The starting design is a 64-residue minibinder whose opening loop and two helices lie against PcaQ, the pca operon transcriptional activator of Caballeronia sordidicola. All structures and binding effects here are computed, not measured, and may be mistaken.

Target sequence: MIGRIPEREQAVGFTFEPLYHESQLFVVKKNHPILNGETFSLHNITDYPFVITGFQESIRQDVERFLAAQGIPLFEPTVAINNPDLGRNLLSKSDAIWCTPLGVVEQDIVAGTLVELPIDTSYLRATIGMTTRADQPLEGLNLAFAETIRVITQNLADTF

Starting binder: MNVGMMTYDEKIDLLEYGYGELENKFNARAEAGLSSPEQLAADDALLQFVADMIDQVKAAKAAQ

Predicted starting complex, target first:
Amino acid sequence: MIGRIPEREQAVGFTFEPLYHESQLFVVKKNHPILNGETFSLHNITDYPFVITGFQESIRQDVERFLAAQGIPLFEPTVAINNPDLGRNLLSKSDAIWCTPLGVVEQDIVAGTLVELPIDTSYLRATIGMTTRADQPLEGLNLAFAETIRVITQNLADTF
Amino acid sequence: MNVGMMTYDEKIDLLEYGYGELENKFNARAEAGLSSPEQLAADDALLQFVADMIDQVKAAKAAQ
Repeated sequence: MIGRIPEREQAVGFTFEPLYHESQLFVVKKNHPILNGETFSLHNITDYPFVITGFQESIRQDVERFLAAQGIPLFEPTVAINNPDLGRNLLSKSDAIWCTPLGVVEQDIVAGTLVELPIDTSYLRATIGMTTRADQPLEGLNLAFAETIRVITQNLADTF
Repeated sequence: MNVGMMTYDEKIDLLEYGYGELENKFNARAEAGLSSPEQLAADDALLQFVADMIDQVKAAKAAQ
């Protein structure tokens, strides 16, 4: 499985090979109302619609646990999306806040059309990797496939 | 899903996505004038390595 580190019950009987770390952040559109204060308060995010990039329940649970640890219990995401263009459209047409991997919005931040909120998301970082059954080592085509994925991710992570 | 449980189509889709991302990165570096002849050859070899893996998965799919 390619993705986030599995939950404990999903990890039983599997080995995990880390490939890279996924940095996440909270972004809003340029000139978003939440930016209009002298100081940012994380509690203010509950005043706005919320969007999460991600397919898996574990991603939603991670965001919910992160927010609860910051004193924001019972907060529910408004929308979970998989298409970055939908996320951009939602932010452009509303005051939504978007929690998403850095790679999805890096160019939007450089361009200044999206603005990163000053939230310490170090607890929201995930290690992305592959899982295999501990009692069934990879061989043949599956081994070659896994090696190819390792090489791809290594070369995509290198800075030029 | 673990690697052993991925379908052939899922493997192909992931490899083709990765190929495209590598190609985009390598082309951008080359257009910026940052790629030596040795780096260009290594880039091409890597893209071929990934393409060969795609072909192997497609062949395995066709043989089932």

In the binder's loop, V3 makes a backbone hydrogen bond with target T131 and nestles among M130, L138, N142 and F145. Both binder helices follow the target helix running from L141 to L156, and binder K25 hydrogen-bonds to the backbone at its far end.

## Trial 1

What does V3H+M53Y do in the loop and second helix? Predicted binding is greatly reduced. Both original side chains touch the largely nonpolar surface around target F145. Bulkier rings may not fit there, but the variant cannot be placed reliably, so its contacts are unknown.

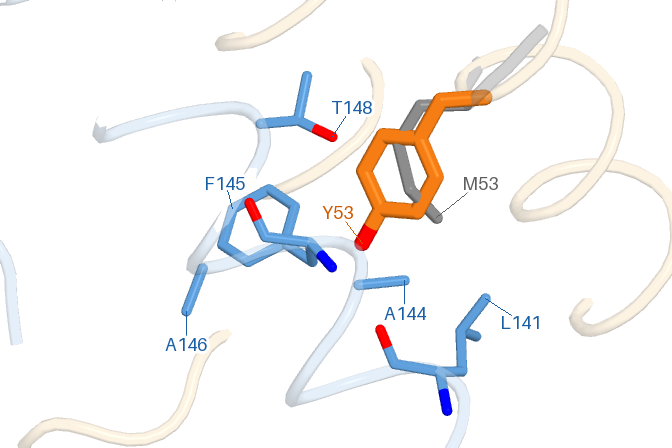
M53Y near target L141, F145 and T148, with the variant overlaid on the earlier pose, the old side chain gray, the new orange and target residues blue. Only one of the repeated predictions is pictured each time, with dashes for its possible hydrogen bonds; the description keeps to bonds found in a majority of the models.

## Trial 2

How does F49Y+V50I affect the second helix? Predicted binding is unchanged. Y49 keeps the contacts with target T148 and V151, while I50 stays on I152 and also reaches T148. These conservative substitutions seem to do much the same job as the originals.

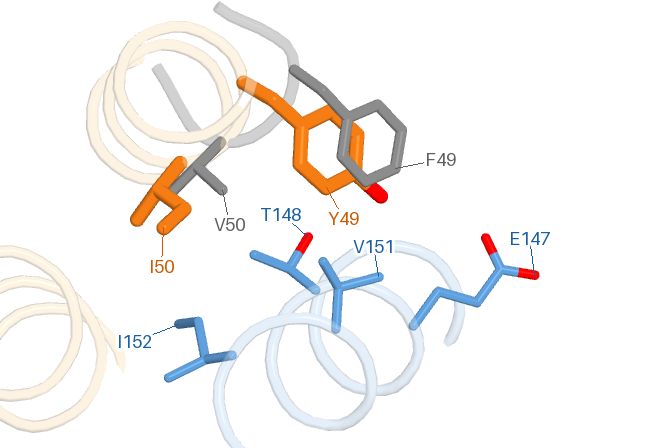
F49Y+V50I beside target T148, V151 and I152.

## Trial 3

What follows from V3A+L22M, in the loop and first helix? The variant is predicted to bind more weakly. A3 touches only target F145 and loses the backbone bond to T131, while M22 keeps target I152 and L156 but loses N155. Alanine probably underfills valine's niche, though either substitution could contribute.

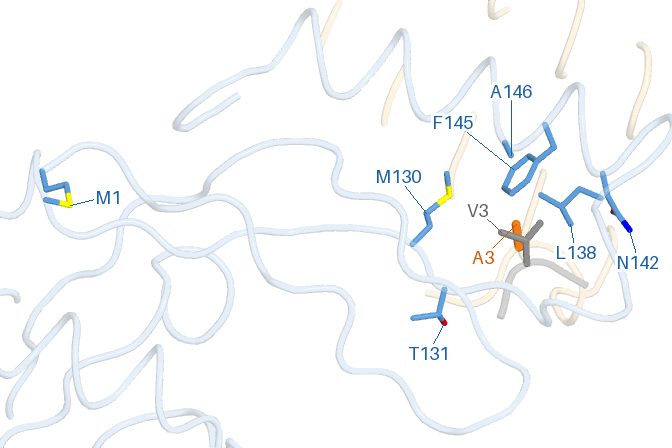
V3A among target M130, T131, L138 and F145.

## Trial 4

How does M1F+K25E fare, at opposite ends of the interface? It is expected to be a weaker binder. F1 gains packing on target I2, L19 and M130, and backbone bonds to G129 and T131. E25, however, loses lysine's bonds to the backbone of target N155, L156 and D158. A negative charge plausibly suits the exposed carbonyl oxygens of this helix end poorly.

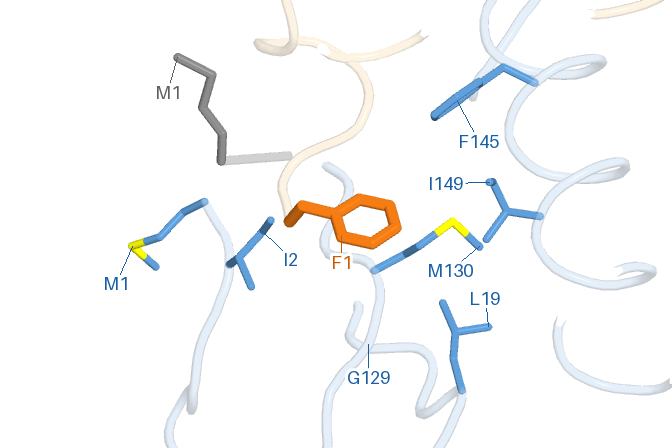
M1F near target I2, L19 and M130, with the old binder overlaid on the new pose.

## Trial 5

What happens with G18L+E21R, midway along the first helix? Predicted binding is improved. L18 rests on target I152, which glycine only grazes. R21 keeps the contact with target L156, adds G103 and forms a salt bridge with target E22. Filling space and pairing charges may both help, and this variant replaces the starting design as the running best.

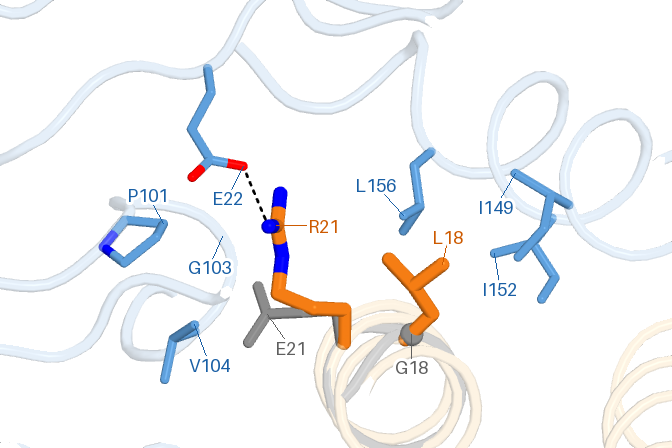
G18L+E21R near target E22, G103 and I152, with the old binder overlaid on the new pose.

## Trial 6

Does L14M+A60R, one substitution in each helix, matter? Predicted binding stays about the same. M14 remains on target F55 and trades I149 for F145, while R60 settles against target L141. Exchanging one nonpolar contact for another seems to offer little.

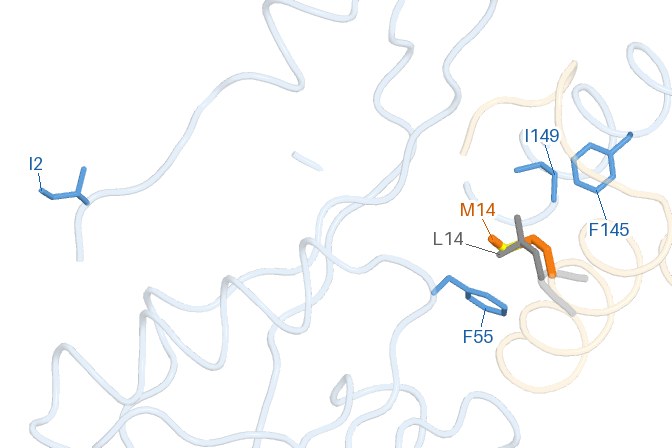
L14M among target F55, F145 and I149.

## Trial 7

What comes of replacing a leucine in each helix with L15R+L46Y? The variant is predicted to bind far more weakly. R15 still meets target F145, and Y46 moves from target N155 to V151. The pose shifts, and binder V3, M6 and Y8 lose their respective contacts with target M130, F145 and L141. A charge on this nonpolar patch, or the larger ring, may displace the binder.

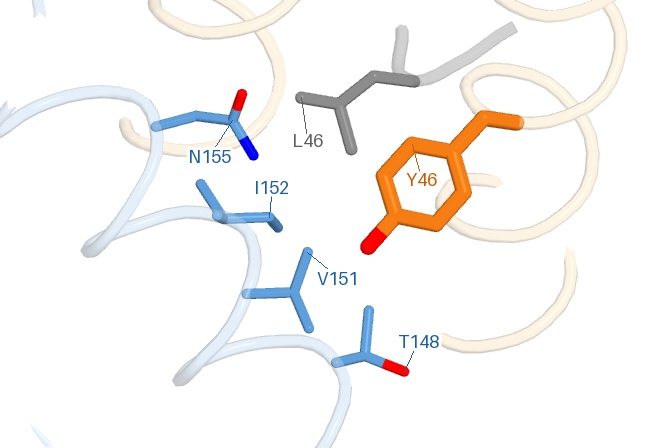
L46Y beside target V151, I152 and N155.

## Trial 8

How does the first helix take G20Y+N24T? This is expected to be a stronger binder. Where glycine has no lasting contact, binder Y20 lies against target P84 and V104 and hydrogen-bonds to R88 and the V104 backbone. T24 meets target Q107, and binder K25 gains a salt bridge with target D158. The broader interface likely explains the gain, and both substitutions join the running best.

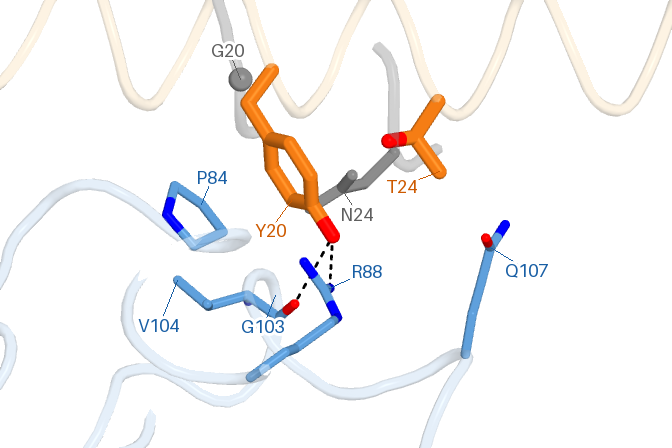
G20Y+N24T facing target P84, R88, V104 and Q107.

## Trial 9

What is the effect of L14D+Y17G, earlier in that helix? Predicted binding is reduced. D14 leaves target I149 for I2 and Q56. G17 gives up tyrosine's packing on target F55 and V104 and its hydrogen bond to E22. Lost nonpolar contact is a likely cause, and glycine may also loosen the helix.

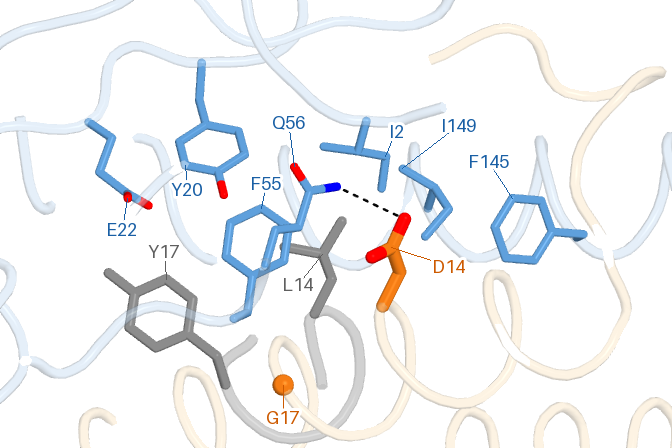
L14D+Y17G near target E22, F55, Q56 and I149.

## Trial 10

Does G4E+K25Q, in the loop and first helix, alter the picture? Predicted binding is essentially unchanged. E4 picks up target L138. Q25 loses the salt bridge to target D158 but bonds to the backbone of N155 and A157, suggesting that donating hydrogen bonds matters more here than positive charge.

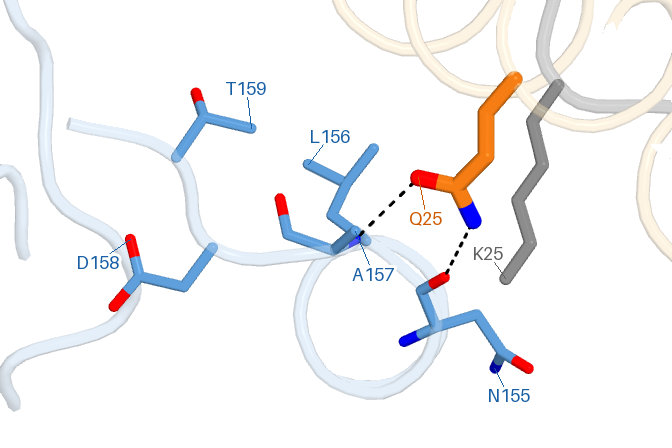
K25Q beside target N155, A157 and D158.

## Trial 11

What if K11D+D13R reverses two charges in the first helix? The variant is predicted to bind about as tightly. D11 keeps target F145 but loses the bond to N142, and R13 moves from target F55 to N82. As the pose shifts, binder M1 loses hydrogen bonds while R21 and K25 gain others, perhaps balancing out.

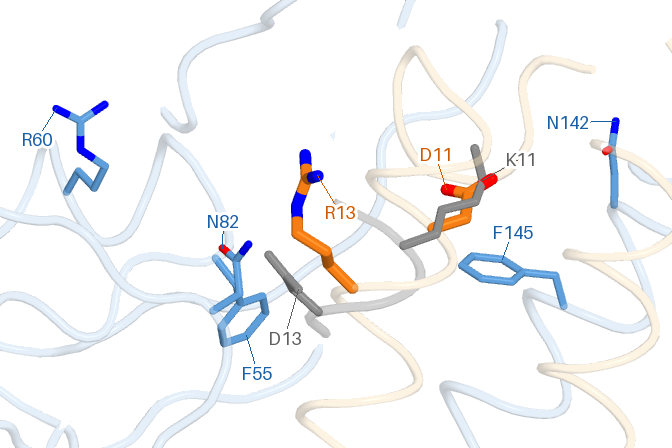
K11D+D13R near target F55, N82, N142 and F145.

## Trial 12

What happens when L18G+Y20G restores two starting glycines? A weaker binder is expected. Position 18 loses its packing on target I149 and I152, and position 20 lets go of target P84, R88 and V104. This supports the value of the two side chains together, without separating their contributions.

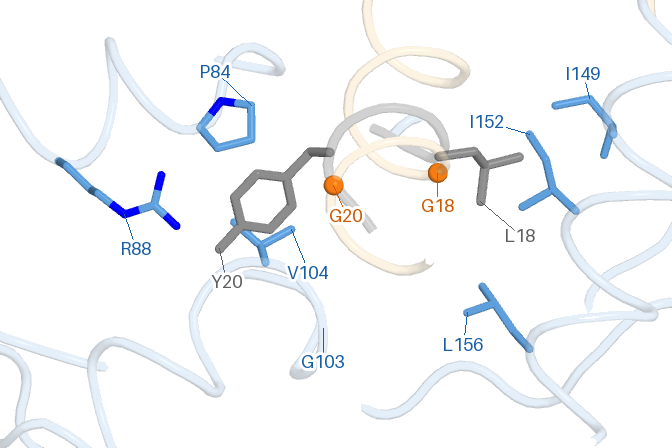
L18G+Y20G opposite target P84, R88, V104 and I152.

## Trial 13

How does L18Y+K25R play out in the first helix? The variant is predicted to bind more tightly and becomes the running best. Y18 keeps target I149 and I152, adds T153 and L156, and both touches and hydrogen-bonds to target Y20. R25 bonds to the side chain of target N155 and the backbone of N155 and D158, though the salt bridge goes. Fuller packing and added hydrogen bonding may each contribute.

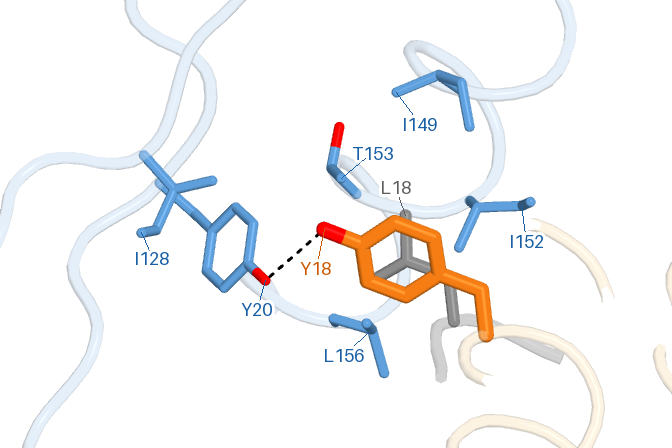
L18Y among target Y20, I149, I152, T153 and L156.

## Trial 14

Where does M1N+Y17L, in the loop and first helix, lead? Predicted binding is sharply reduced. N1 loses the backbone bonds to target G129 and T131 and sits against target M1 instead. L17 retains target P84 but not F55 or V104, and binder Y20 loses its bond to the V104 backbone. Two separate footholds appear to loosen together.

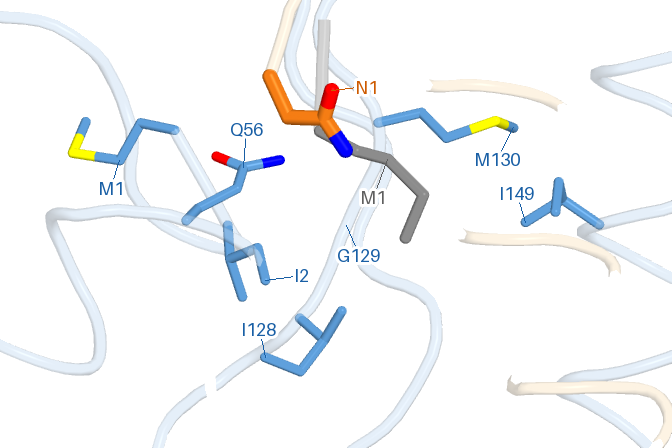
M1N near target M1, Q56, G129 and M130.

## Trial 15

What does M1F+M53E bring to the loop and second helix? Predicted binding holds steady. F1 preserves the backbone bonds to target G129 and T131 while touching F55, Q56 and I128. E53 loses target L141 but stays on A144 and T148 and bonds to the F145 backbone. With F1 tolerated here, K25E looks the likelier cause of the loss in trial 4, although the surrounding designs differ.

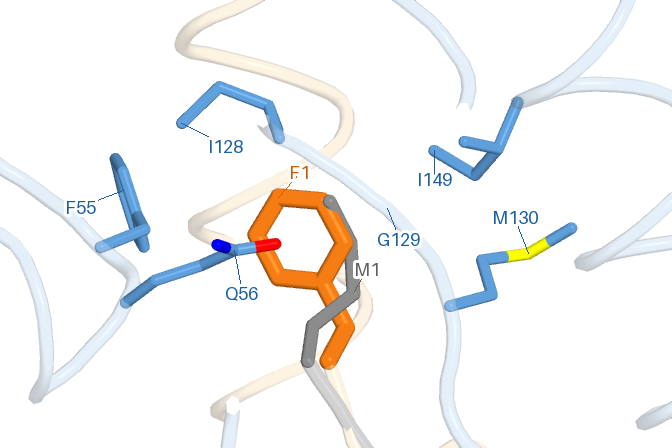
M1F beside target F55, Q56 and I128.

## Trial 16

How does the first helix respond to Y18I+L22S? The result is expected to be a much weaker binder. Both new side chains touch only target I152. Position 18 loses target Y20, I149 and T153, position 22 loses N155, and both lose L156. The smaller residues probably cannot span this surface.

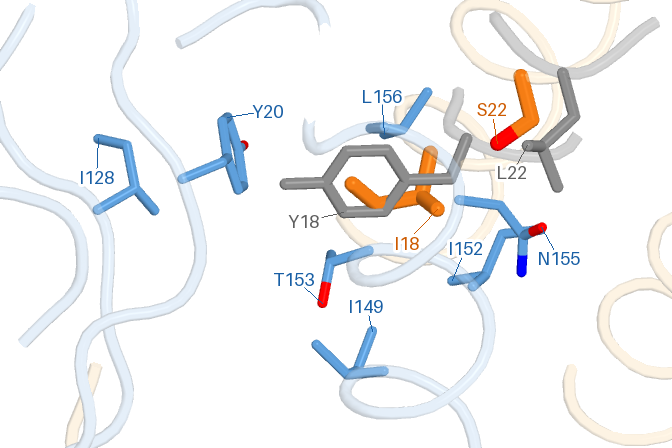
Y18I+L22S facing target Y20, I152, N155 and L156.

## Trial 17

What about Y18L+R25I in the same helix? Predicted binding is greatly reduced. L18 holds only target I152, and I25 touches target T159 but has no side-chain donor for N155 or D158. Since leucine serves at position 18 in earlier running bests, the missing hydrogen bonds at 25 probably add to the cost of removing the ring.

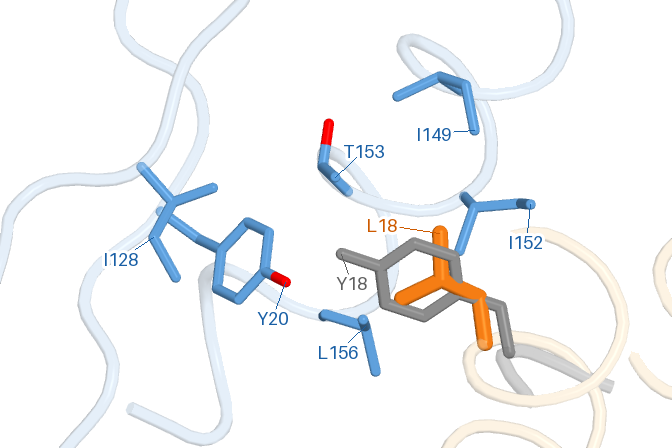
Y18L among target Y20, I149, I152 and L156.

## Trial 18

What does D13N+Y17K do nearer the start of that helix? The variant is predicted to bind much more weakly. Both original residues touch target F55, and Y17 also covers P84 and V104, whereas neither replacement keeps a consistent contact. Lysine seems a poor substitute for a ring on this nonpolar patch, though D13N may share the cost.

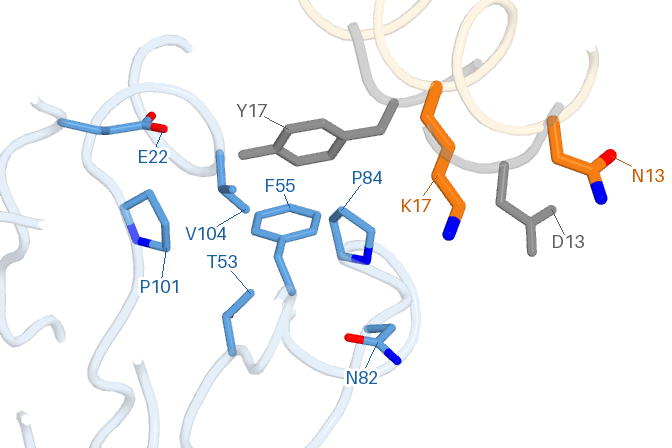
D13N+Y17K near target F55, P84 and V104.

## The overall best and what the target wants

The best design comes from trial 13. It carries G18Y+G20Y+E21R+N24T+K25R and is predicted to bind far more tightly than the start, with a confidently modelled interface.

Final binder: MNVGMMTYDEKIDLLEYYYYRLETRFNARAEAGLSSPEQLAADDALLQFVADMIDQVKAAKAAQ

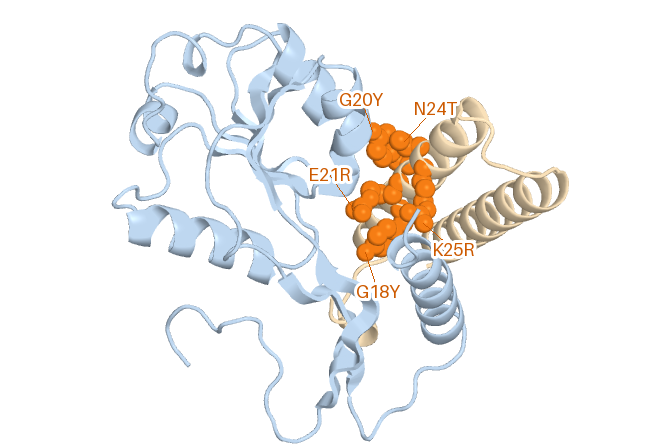
The final complex, with the target pale blue, the binder pale orange and side chains that differ from the start as orange spheres.

Because substitutions come in pairs, preferences at single positions are inferences. The predictions favor a binder loop paired with the backbone of target G129 and T131, with methionine or phenylalanine at position 1 and valine at 3. They also favor nonpolar side chains at binder positions 14, 15 and 22, along the target helix bearing F145, I149 and I152.

Tyrosines suit the middle of the first helix: binder Y17 and Y20 together cover target F55, P84 and V104, while Y18 links the target helix to target Y20. Arginine at 21 complements target E22, threonine at 24 meets target Q107, and position 25 calls for a hydrogen-bond donor such as arginine, lysine or glutamine. The second helix tolerates conservative changes at 49 and 50, and even glutamate at 53.

The predictions argue against shrinking binder positions 3, 18, 20 or 22, removing the ring at 17, charging 14 or 15, and placing asparagine at 1 or glutamate or isoleucine at 25.